The nanobody covered a surface of the PepSY domain-containing protein from Rhodobacterales where a strand with free backbone groups ran beside a largely nonpolar patch, formed by helices and neighboring strands. Every structure and binding outcome described here came from computational prediction, and none from measurement.

Target sequence: MTDQNPPDDPAPLVTRDESGFTVDATLIAQGLDLPLHAIARAMSTGAITTRHERGEGEDEGRFRLNFLYRGRTFRLTVDGEGRIISQARFGAAPE

Starting nanobody: QVQLQESGGGSVQAGGSLKLSCAASGRTFSIYVMGWFRQAPGQDREFVATINRGGSTYYADSVKGRFTISRDNAKNTGYLQMNSLKPEDTAVYYCAAGFRAGDSGILVIHYWGQGTQVTVSS

In silico complex, binder last:
Amino acid sequence: MTDQNPPDDPAPLVTRDESGFTVDATLIAQGLDLPLHAIARAMSTGAITTRHERGEGEDEGRFRLNFLYRGRTFRLTVDGEGRIISQARFGAAPE
Amino acid sequence: QVQLQESGGGSVQAGGSLKLSCAASGRTFSIYVMGWFRQAPGQDREFVATINRGGSTYYADSVKGRFTISRDNAKNTGYLQMNSLKPEDTAVYYCAAGFRAGDSGILVIHYWGQGTQVTVSS
């Protein structure tokens, strides 16, 4: 039985503005397989870290937004407006 | 768990002003970055303004100089003062709360309000 991520959020889950990218925490919670309230705590304590990569060459105009938690990485590949091109997960859950 | 409720929306003529409020329920309101976003019909939701925990503010170019974001942590309330309103400002305005990842990192939104309509007629 396979459910797709619900498309019922009427707003984009990733956007870009002058201060950078904005990401809805529900997407990160799904990507890291954590409850939403754990995302808030992990961010406030620094247990989730992020890396921001700019694409070059044939990936120019694309960005990777990486969310790292205890050996796990959730990666979003987005365009310059924040539209999601792909998602990937790496690593194993720490427990 | 934080619930956000906007108020202060309505209809005004171009050149007018409105002040939106975002009331938050929860003991940890002061730890969040607060923001305002808006969505006009047929368009993607767009950033309007944010205010960090320490009071630093950021604005979209389209509202800079006309809108002022502020917060009162003692009252668990954020505000958006909107001056010199234009018909292009017509949208549903959403309050948001979240964290910035890292020093200058990505803004991660945890909570959204229900939205309040702002209509600016010429």

Residues are numbered sequentially along each chain, not by an antibody scheme, and all mutations were in the binder. In the starting model, its CDR3 residues Leu107 and Ile109 formed backbone hydrogen bonds with target Phe21, Val23 and Ala25. Binder Phe99, Ala101, Ile106, Val108 and His110 lay across the adjacent patch, while framework and CDR2 residues met the target between Ala11 and Asp24. This design served as the first running best.

## Mutant 1

With p.Phe99Gln + p.Ile106Phe + p.Val108Ala, predicted affinity fell. Binder Phe99 had rested against target Ala40, Met43 and Ser44, Ile106 against target Phe21, Val23, Leu65 and Phe67, and Val108 against target Ala25, Ile28 and Met43. The mutant could not be placed reliably. Added polarity, added bulk or a shortened side chain could each have spoiled the fit.

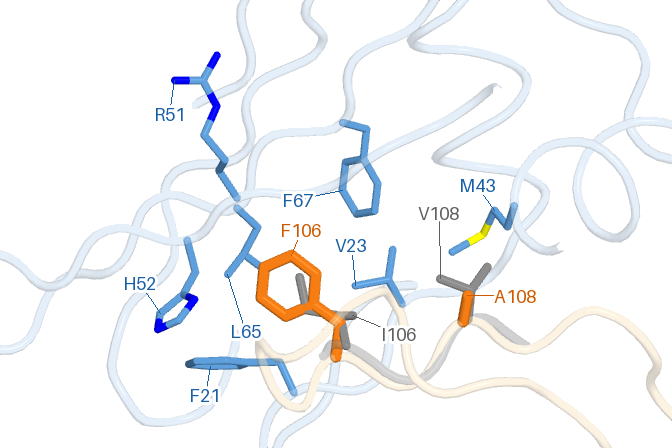
The p.Ile106Phe + p.Val108Ala sites, with old side chains in gray, new ones in orange, and target residues including Phe21, Met43 and Phe67 in blue. Here and below, any dashes link polar atoms that lie close in one sampled model; the text goes by what most predictions agree on, which may be fewer bonds.

## Mutant 2

Predicted affinity was far lower for p.Phe99Met + p.Ile106Lys + p.His110Tyr. Binder His110 had touched target Ala25, Ile39 and Ala40, so all three mutations altered contact residues, and no trustworthy pose emerged. The cost of burying a charged lysine at position 106 was a plausible cause, though it was not isolated.

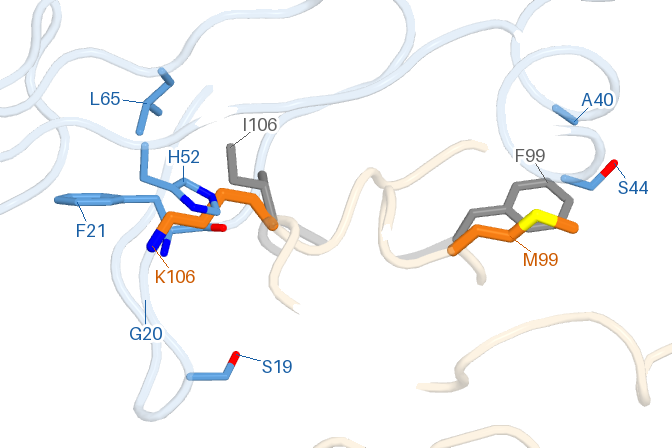
The p.Phe99Met + p.Ile106Lys sites with target Phe21, Ala40, Ser44 and Leu65.

## Mutant 3

On its own, p.Ile106Ser lowered predicted affinity. A small hydroxyl-bearing side chain replaced one that had reached four hydrophobic target residues, and the binding geometry became uncertain. This suggested that the isoleucine helped anchor the loop.

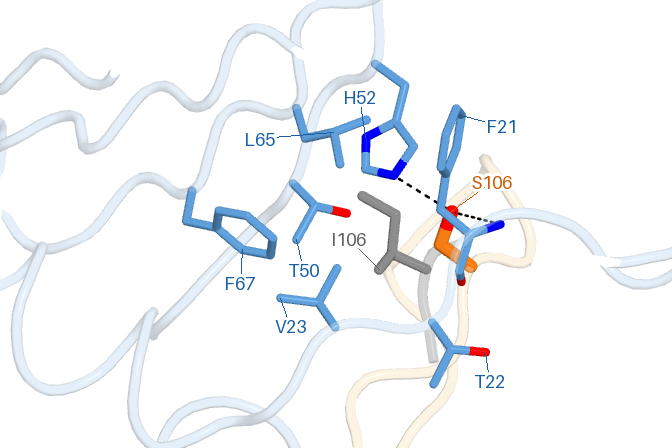
The p.Ile106Ser site with target Phe21, Val23, Leu65 and Phe67.

## Mutant 4

The pair p.Phe99Trp + p.Arg100Tyr gave lower predicted affinity. Binder Arg100 had only grazed target Ser19, whereas Phe99 had lain against the target helix bearing Met43. Tryptophan may have been too large there, but without a dependable pose or separate mutants the cause remained open.

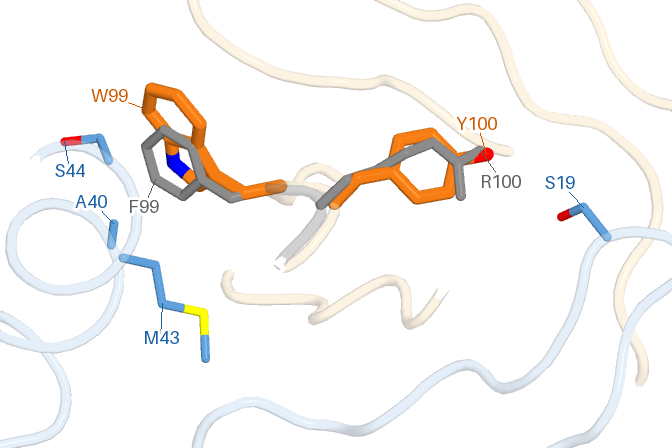
The p.Phe99Trp + p.Arg100Tyr sites with target Ser19, Ala40, Met43 and Ser44.

## Mutant 5

Predicted affinity fell after p.Leu107Lys + p.Ile109Trp. Both original residues had paired with the target backbone and leaned on target Thr22, and the mutant found no convincing placement. Although lysine and tryptophan retain the same backbone groups, their charge or bulk may have disturbed the pairing.

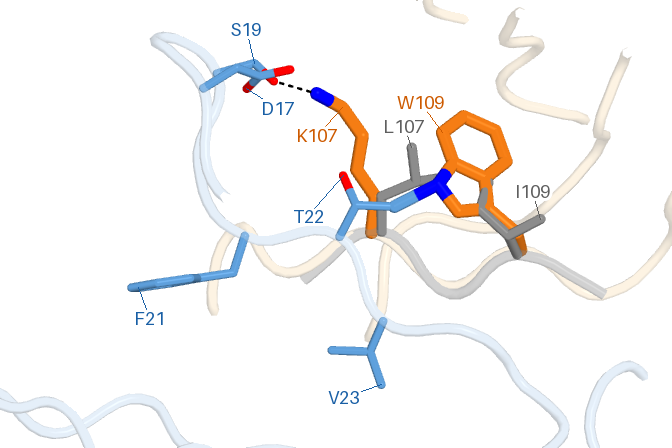
The p.Leu107Lys + p.Ile109Trp sites with target Phe21, Thr22 and Val23.

## Mutant 6

The mutation p.Val108Leu left predicted affinity about the same and was not kept. Leucine still touched target Met43 but exchanged target Ala25 and Ile28 for Val23 and Phe67. One set of nonpolar contacts apparently compensated for the other.

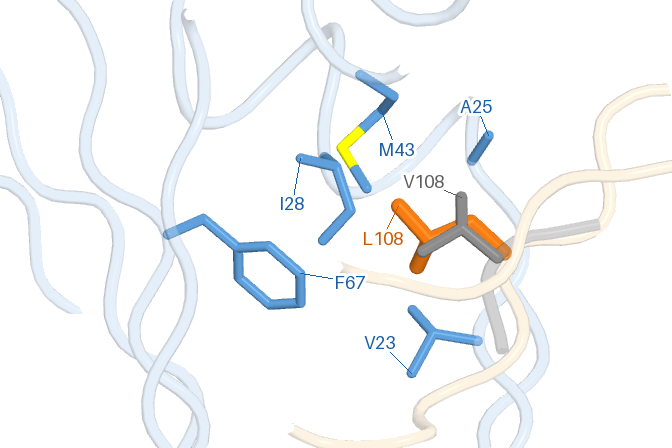
The p.Val108Leu site with target Val23, Ala25, Ile28, Met43 and Phe67.

## Mutant 7

With p.Val108Tyr, predicted affinity fell steeply. Valine had fitted among target Ala25, Ile28 and Met43, but no reliable complex was obtained with tyrosine. A space that accepted leucine was probably unsuited to a larger, rigid ring with a polar tip.

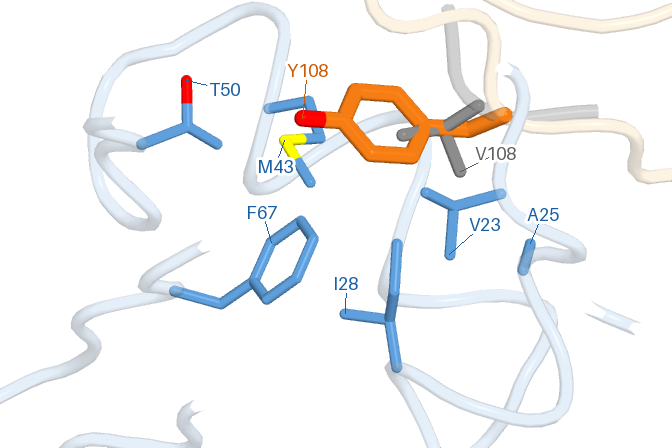
The p.Val108Tyr site with target Ile28, Met43, Thr50 and Phe67.

## Mutant 8

With p.His110Leu, predicted affinity rose sharply, and this mutant became the running best. Leucine met the same target residues as histidine, Ala25, Ile39 and Ala40, while binder Phe99 lost touch with target Ala40. The gain therefore seemed to come from chemistry: these target side chains offer no hydrogen-bond partner to a polar imidazole, but readily accept a hydrocarbon.

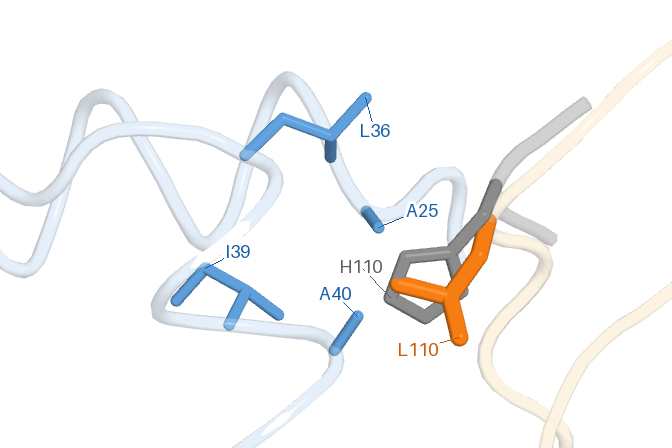
The p.His110Leu site with target Ala25, Leu36, Ile39 and Ala40.

## Mutant 9

Adding p.Ala101Met + p.Gly105Val raised predicted affinity, and both were carried forward. Binder Ala101 had touched target Thr50 and bonded to it through the backbone; methionine spread across target Met43, Ile48, Thr49 and Thr50, and the bond now came from binder Gly102. Where Gly105 had skimmed the surface, valine made a backbone hydrogen bond with target Phe21 and contacted target His52. Wider packing, longer strand pairing or both could have been responsible.

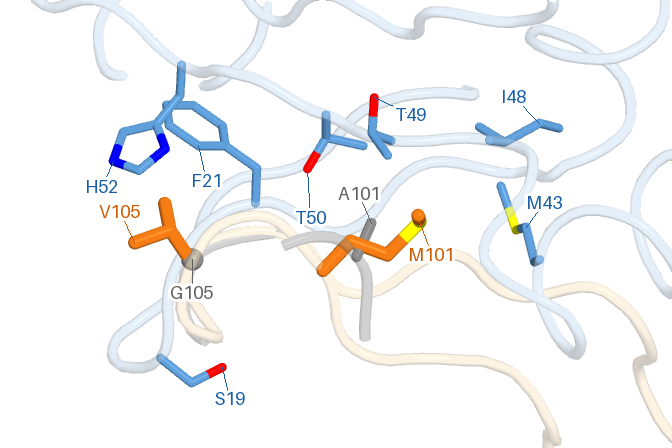
The p.Ala101Met + p.Gly105Val sites with target Phe21, Met43, Ile48, Thr50 and His52.

## Mutant 10

The combination p.Ile106Thr + p.Val108Leu + p.Leu110Met had lower predicted affinity than the running best. Threonine only brushed target Leu65 and Phe67, where isoleucine had been seated, and binder Gly102 lost its bond to target Thr50. Binder Leu108 added target Val23, and Met110 added target Leu36 and Ile39, but these gains perhaps could not offset a weakened anchor at 106.

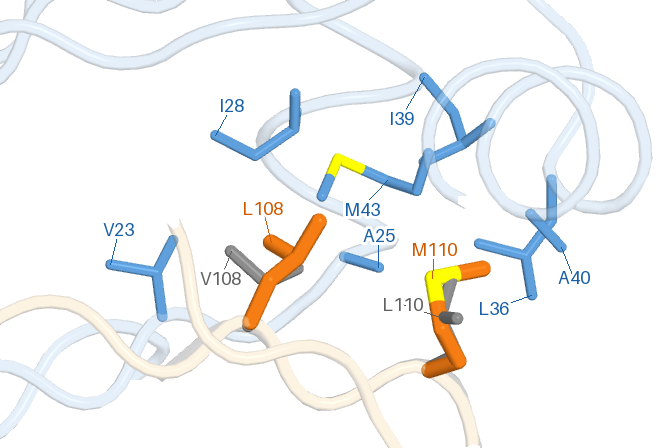
The p.Val108Leu + p.Leu110Met sites with target Val23, Ala25, Leu36 and Ile39.

## Mutant 11

Predicted affinity was lower with p.Phe99Asn + p.Gly102Gln. Asparagine kept target Met43 but lost Ser44, and glutamine gave up the backbone bond to target Thr50 without finding another partner. Either loss may have mattered, and a new salt bridge between binder Lys64 and target Glu18 did not rescue the mutant.

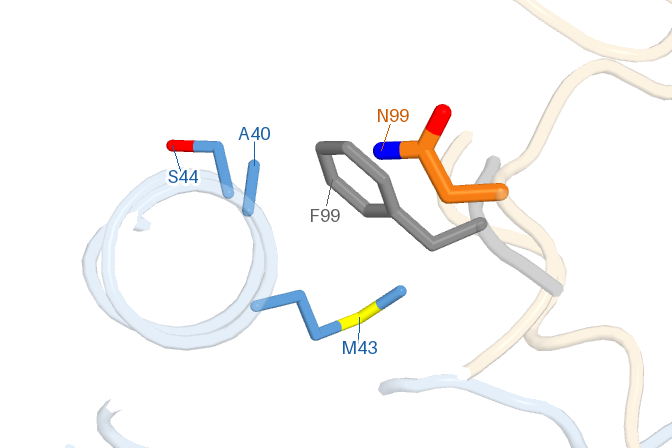
The p.Phe99Asn site with target Ala40, Met43 and Ser44.

## Mutant 12

After p.Gly102Trp + p.Ser104Thr, predicted affinity fell. Tryptophan made no lasting contact, and binder Asp103 replaced Gly102 as a hydrogen-bond partner of target Thr50. Binder Thr104 settled against target Thr50 and His52, while Val105 lost that histidine. The rearrangement suggested that glycine had allowed a more favorable loop shape.

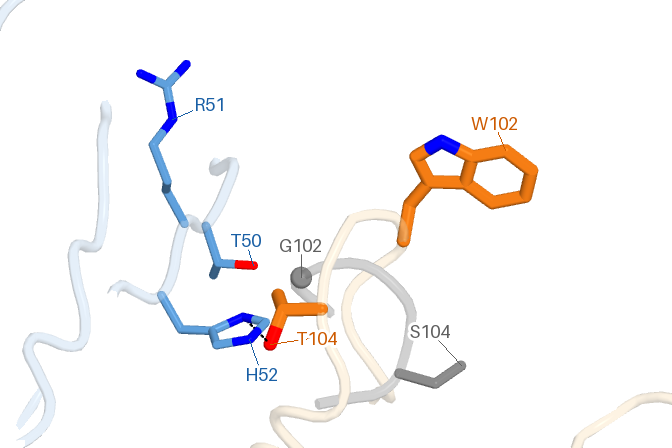
The p.Gly102Trp + p.Ser104Thr sites, with the old binder overlaid on the new pose, beside target Thr50, Arg51 and His52.

## Mutant 13

Predicted affinity hardly moved with p.Phe99Leu + p.Ser104Ala, so the running best stood. Leucine retained target Met43 but not Ser44, and alanine, like serine before it, merely grazed target Ser19. An aromatic ring thus appeared dispensable at binder position 99.

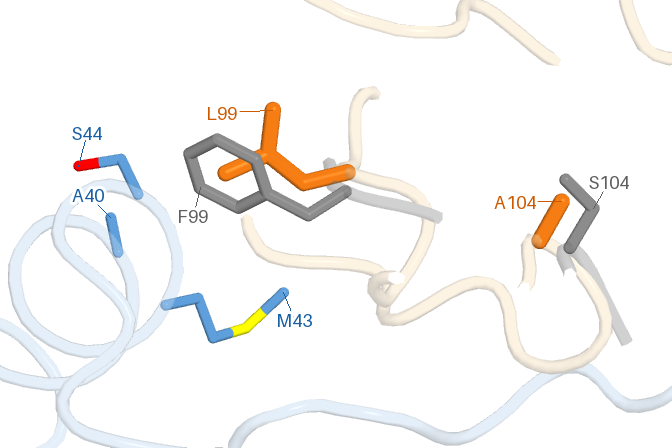
The p.Phe99Leu + p.Ser104Ala sites with target Ala40, Met43 and Ser44.

## Mutant 14

For p.Met34Val, predicted affinity was essentially unchanged, and the mutation was set aside. Neither residue at this CDR1 position made steady contact with the target, consistent with the neutral result.

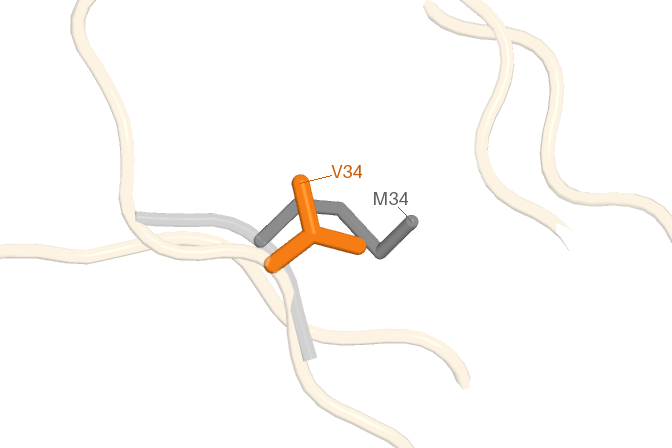
The p.Met34Val site, with no target residue near enough to be drawn.

## Mutant 15

The single mutation p.Ile106Gln lowered predicted affinity. Glutamine left target Leu65 and Phe67 for Ser19 and Gly20, and took over the backbone bond to target Phe21 from binder Val105. The bond from binder Gly102 to target Thr50 also disappeared. A polar side chain seemed to avoid the hydrophobic site and shift the loop with it.

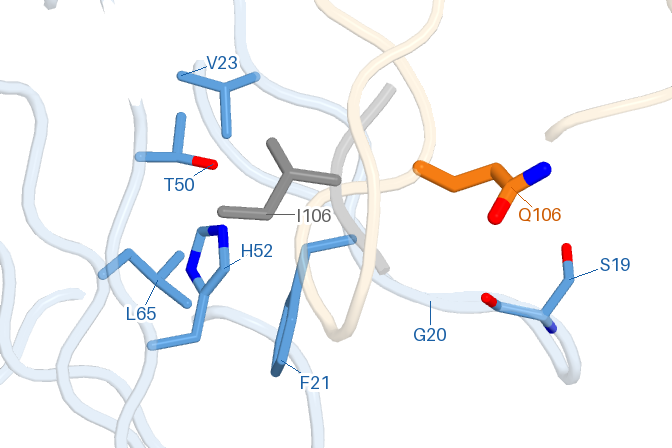
The p.Ile106Gln site with target Ser19, Gly20, Phe21 and Leu65.

## Mutant 16

Predicted affinity held level with p.Val105Arg, which was not adopted. Arginine lost the contact with target His52 but preserved the backbone bond to target Phe21, implying that the main chain mattered more here than the side chain.

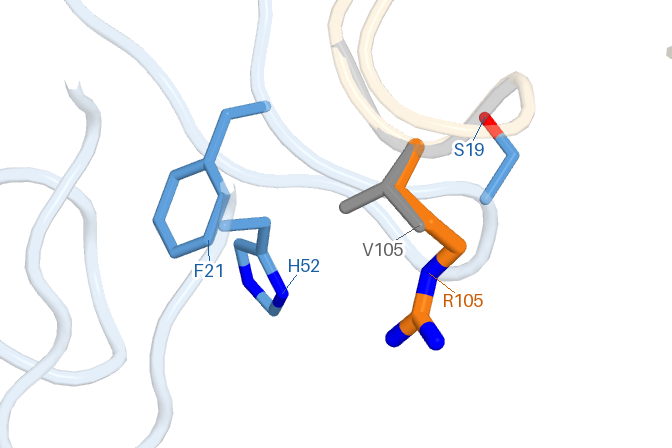
The p.Val105Arg site with target Ser19, Phe21 and His52.

## Mutant 17

The pair p.Leu107Thr + p.Val108Phe brought a large fall in predicted affinity. Threonine preserved the backbone bonds and the contact with target Thr22. Phenylalanine lost target Ala25 and reached toward target Thr50 and Phe67, while binder Gly102 lost its bond to that threonine. Given the earlier tyrosine result, crowding by the ring was the likelier cause.

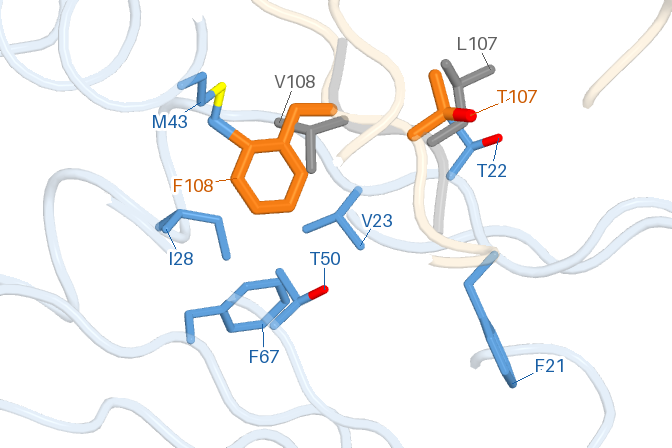
The p.Leu107Thr + p.Val108Phe sites with target Thr22, Ile28, Met43, Thr50 and Phe67.

## Mutant 18

With p.Val105Ile + p.Leu110Ala, predicted affinity stayed about the same, and neither mutation was retained. Isoleucine kept valine's interactions and added packing against target Phe21. Alanine scarcely reached target Ala25 and Ala40, but binder Phe99 and Tyr111 now touched the latter. The earlier gain at 110 may have owed more to removing histidine than to leucine itself, although compensation was also possible.

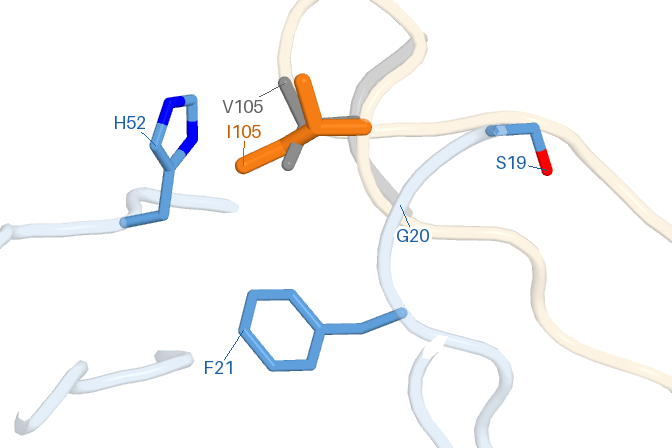
The p.Val105Ile site with target Ser19, Gly20, Phe21 and His52.

## Mutant 19

For p.Tyr58Lys + p.Asp103Gly + p.Ser104Gly, predicted affinity was higher, and all three entered the running best. Binder Tyr58 had by then no stable contact, whereas lysine touched target Ser19. Position 103 remained clear of the target and 104 at its fringe, so the contacts explained little. A more positive binder may have suited target Asp17 and Glu18, or the glycines may have eased the CDR3 turn.

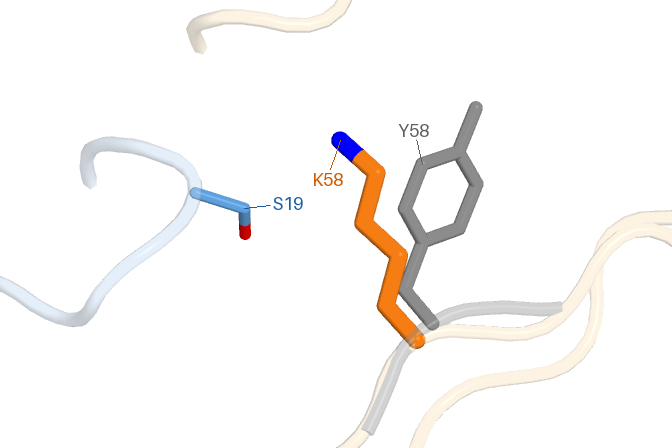
The p.Tyr58Lys site with target Ser19.

## The resulting interface

The best design overall carried p.Tyr58Lys + p.Ala101Met + p.Asp103Gly + p.Ser104Gly + p.Gly105Val + p.His110Leu. Its predicted affinity was far higher than that of the starting nanobody, and its interface was modelled with confidence.

Final sequence: QVQLQESGGGSVQAGGSLKLSCAASGRTFSIYVMGWFRQAPGQDREFVATINRGGSTKYADSVKGRFTISRDNAKNTGYLQMNSLKPEDTAVYYCAAGFRMGGGVILVILYWGQGTQVTVSS

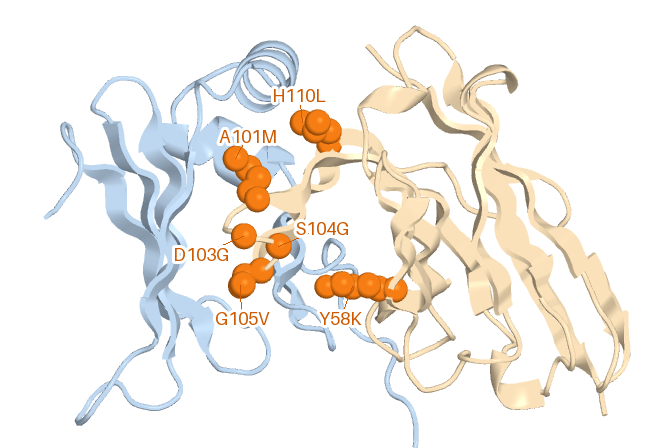
The whole final complex, with the target in pale blue, the binder in pale orange, and side chains that differ from the start as orange spheres.

The predictions favored a CDR3 that paired its backbone, at positions 105, 107 and 109, with target Phe21, Val23 and Ala25, and set aliphatic side chains on the patch alongside. They preferred isoleucine at binder 106 against target Leu65 and Phe67, valine or leucine at 108 against target Met43, and a nonpolar residue such as leucine over histidine at 110. Binder Met101, a glycine-rich turn at 102 to 104 and Lys58 belonged to the best design, though none was tested alone. Binder position 105 tolerated valine, isoleucine or arginine, and 99 accepted phenylalanine or leucine. The changes most clearly disfavored were polar side chains at 106 and aromatic rings at 108, with weaker evidence against bulky replacements for Gly102.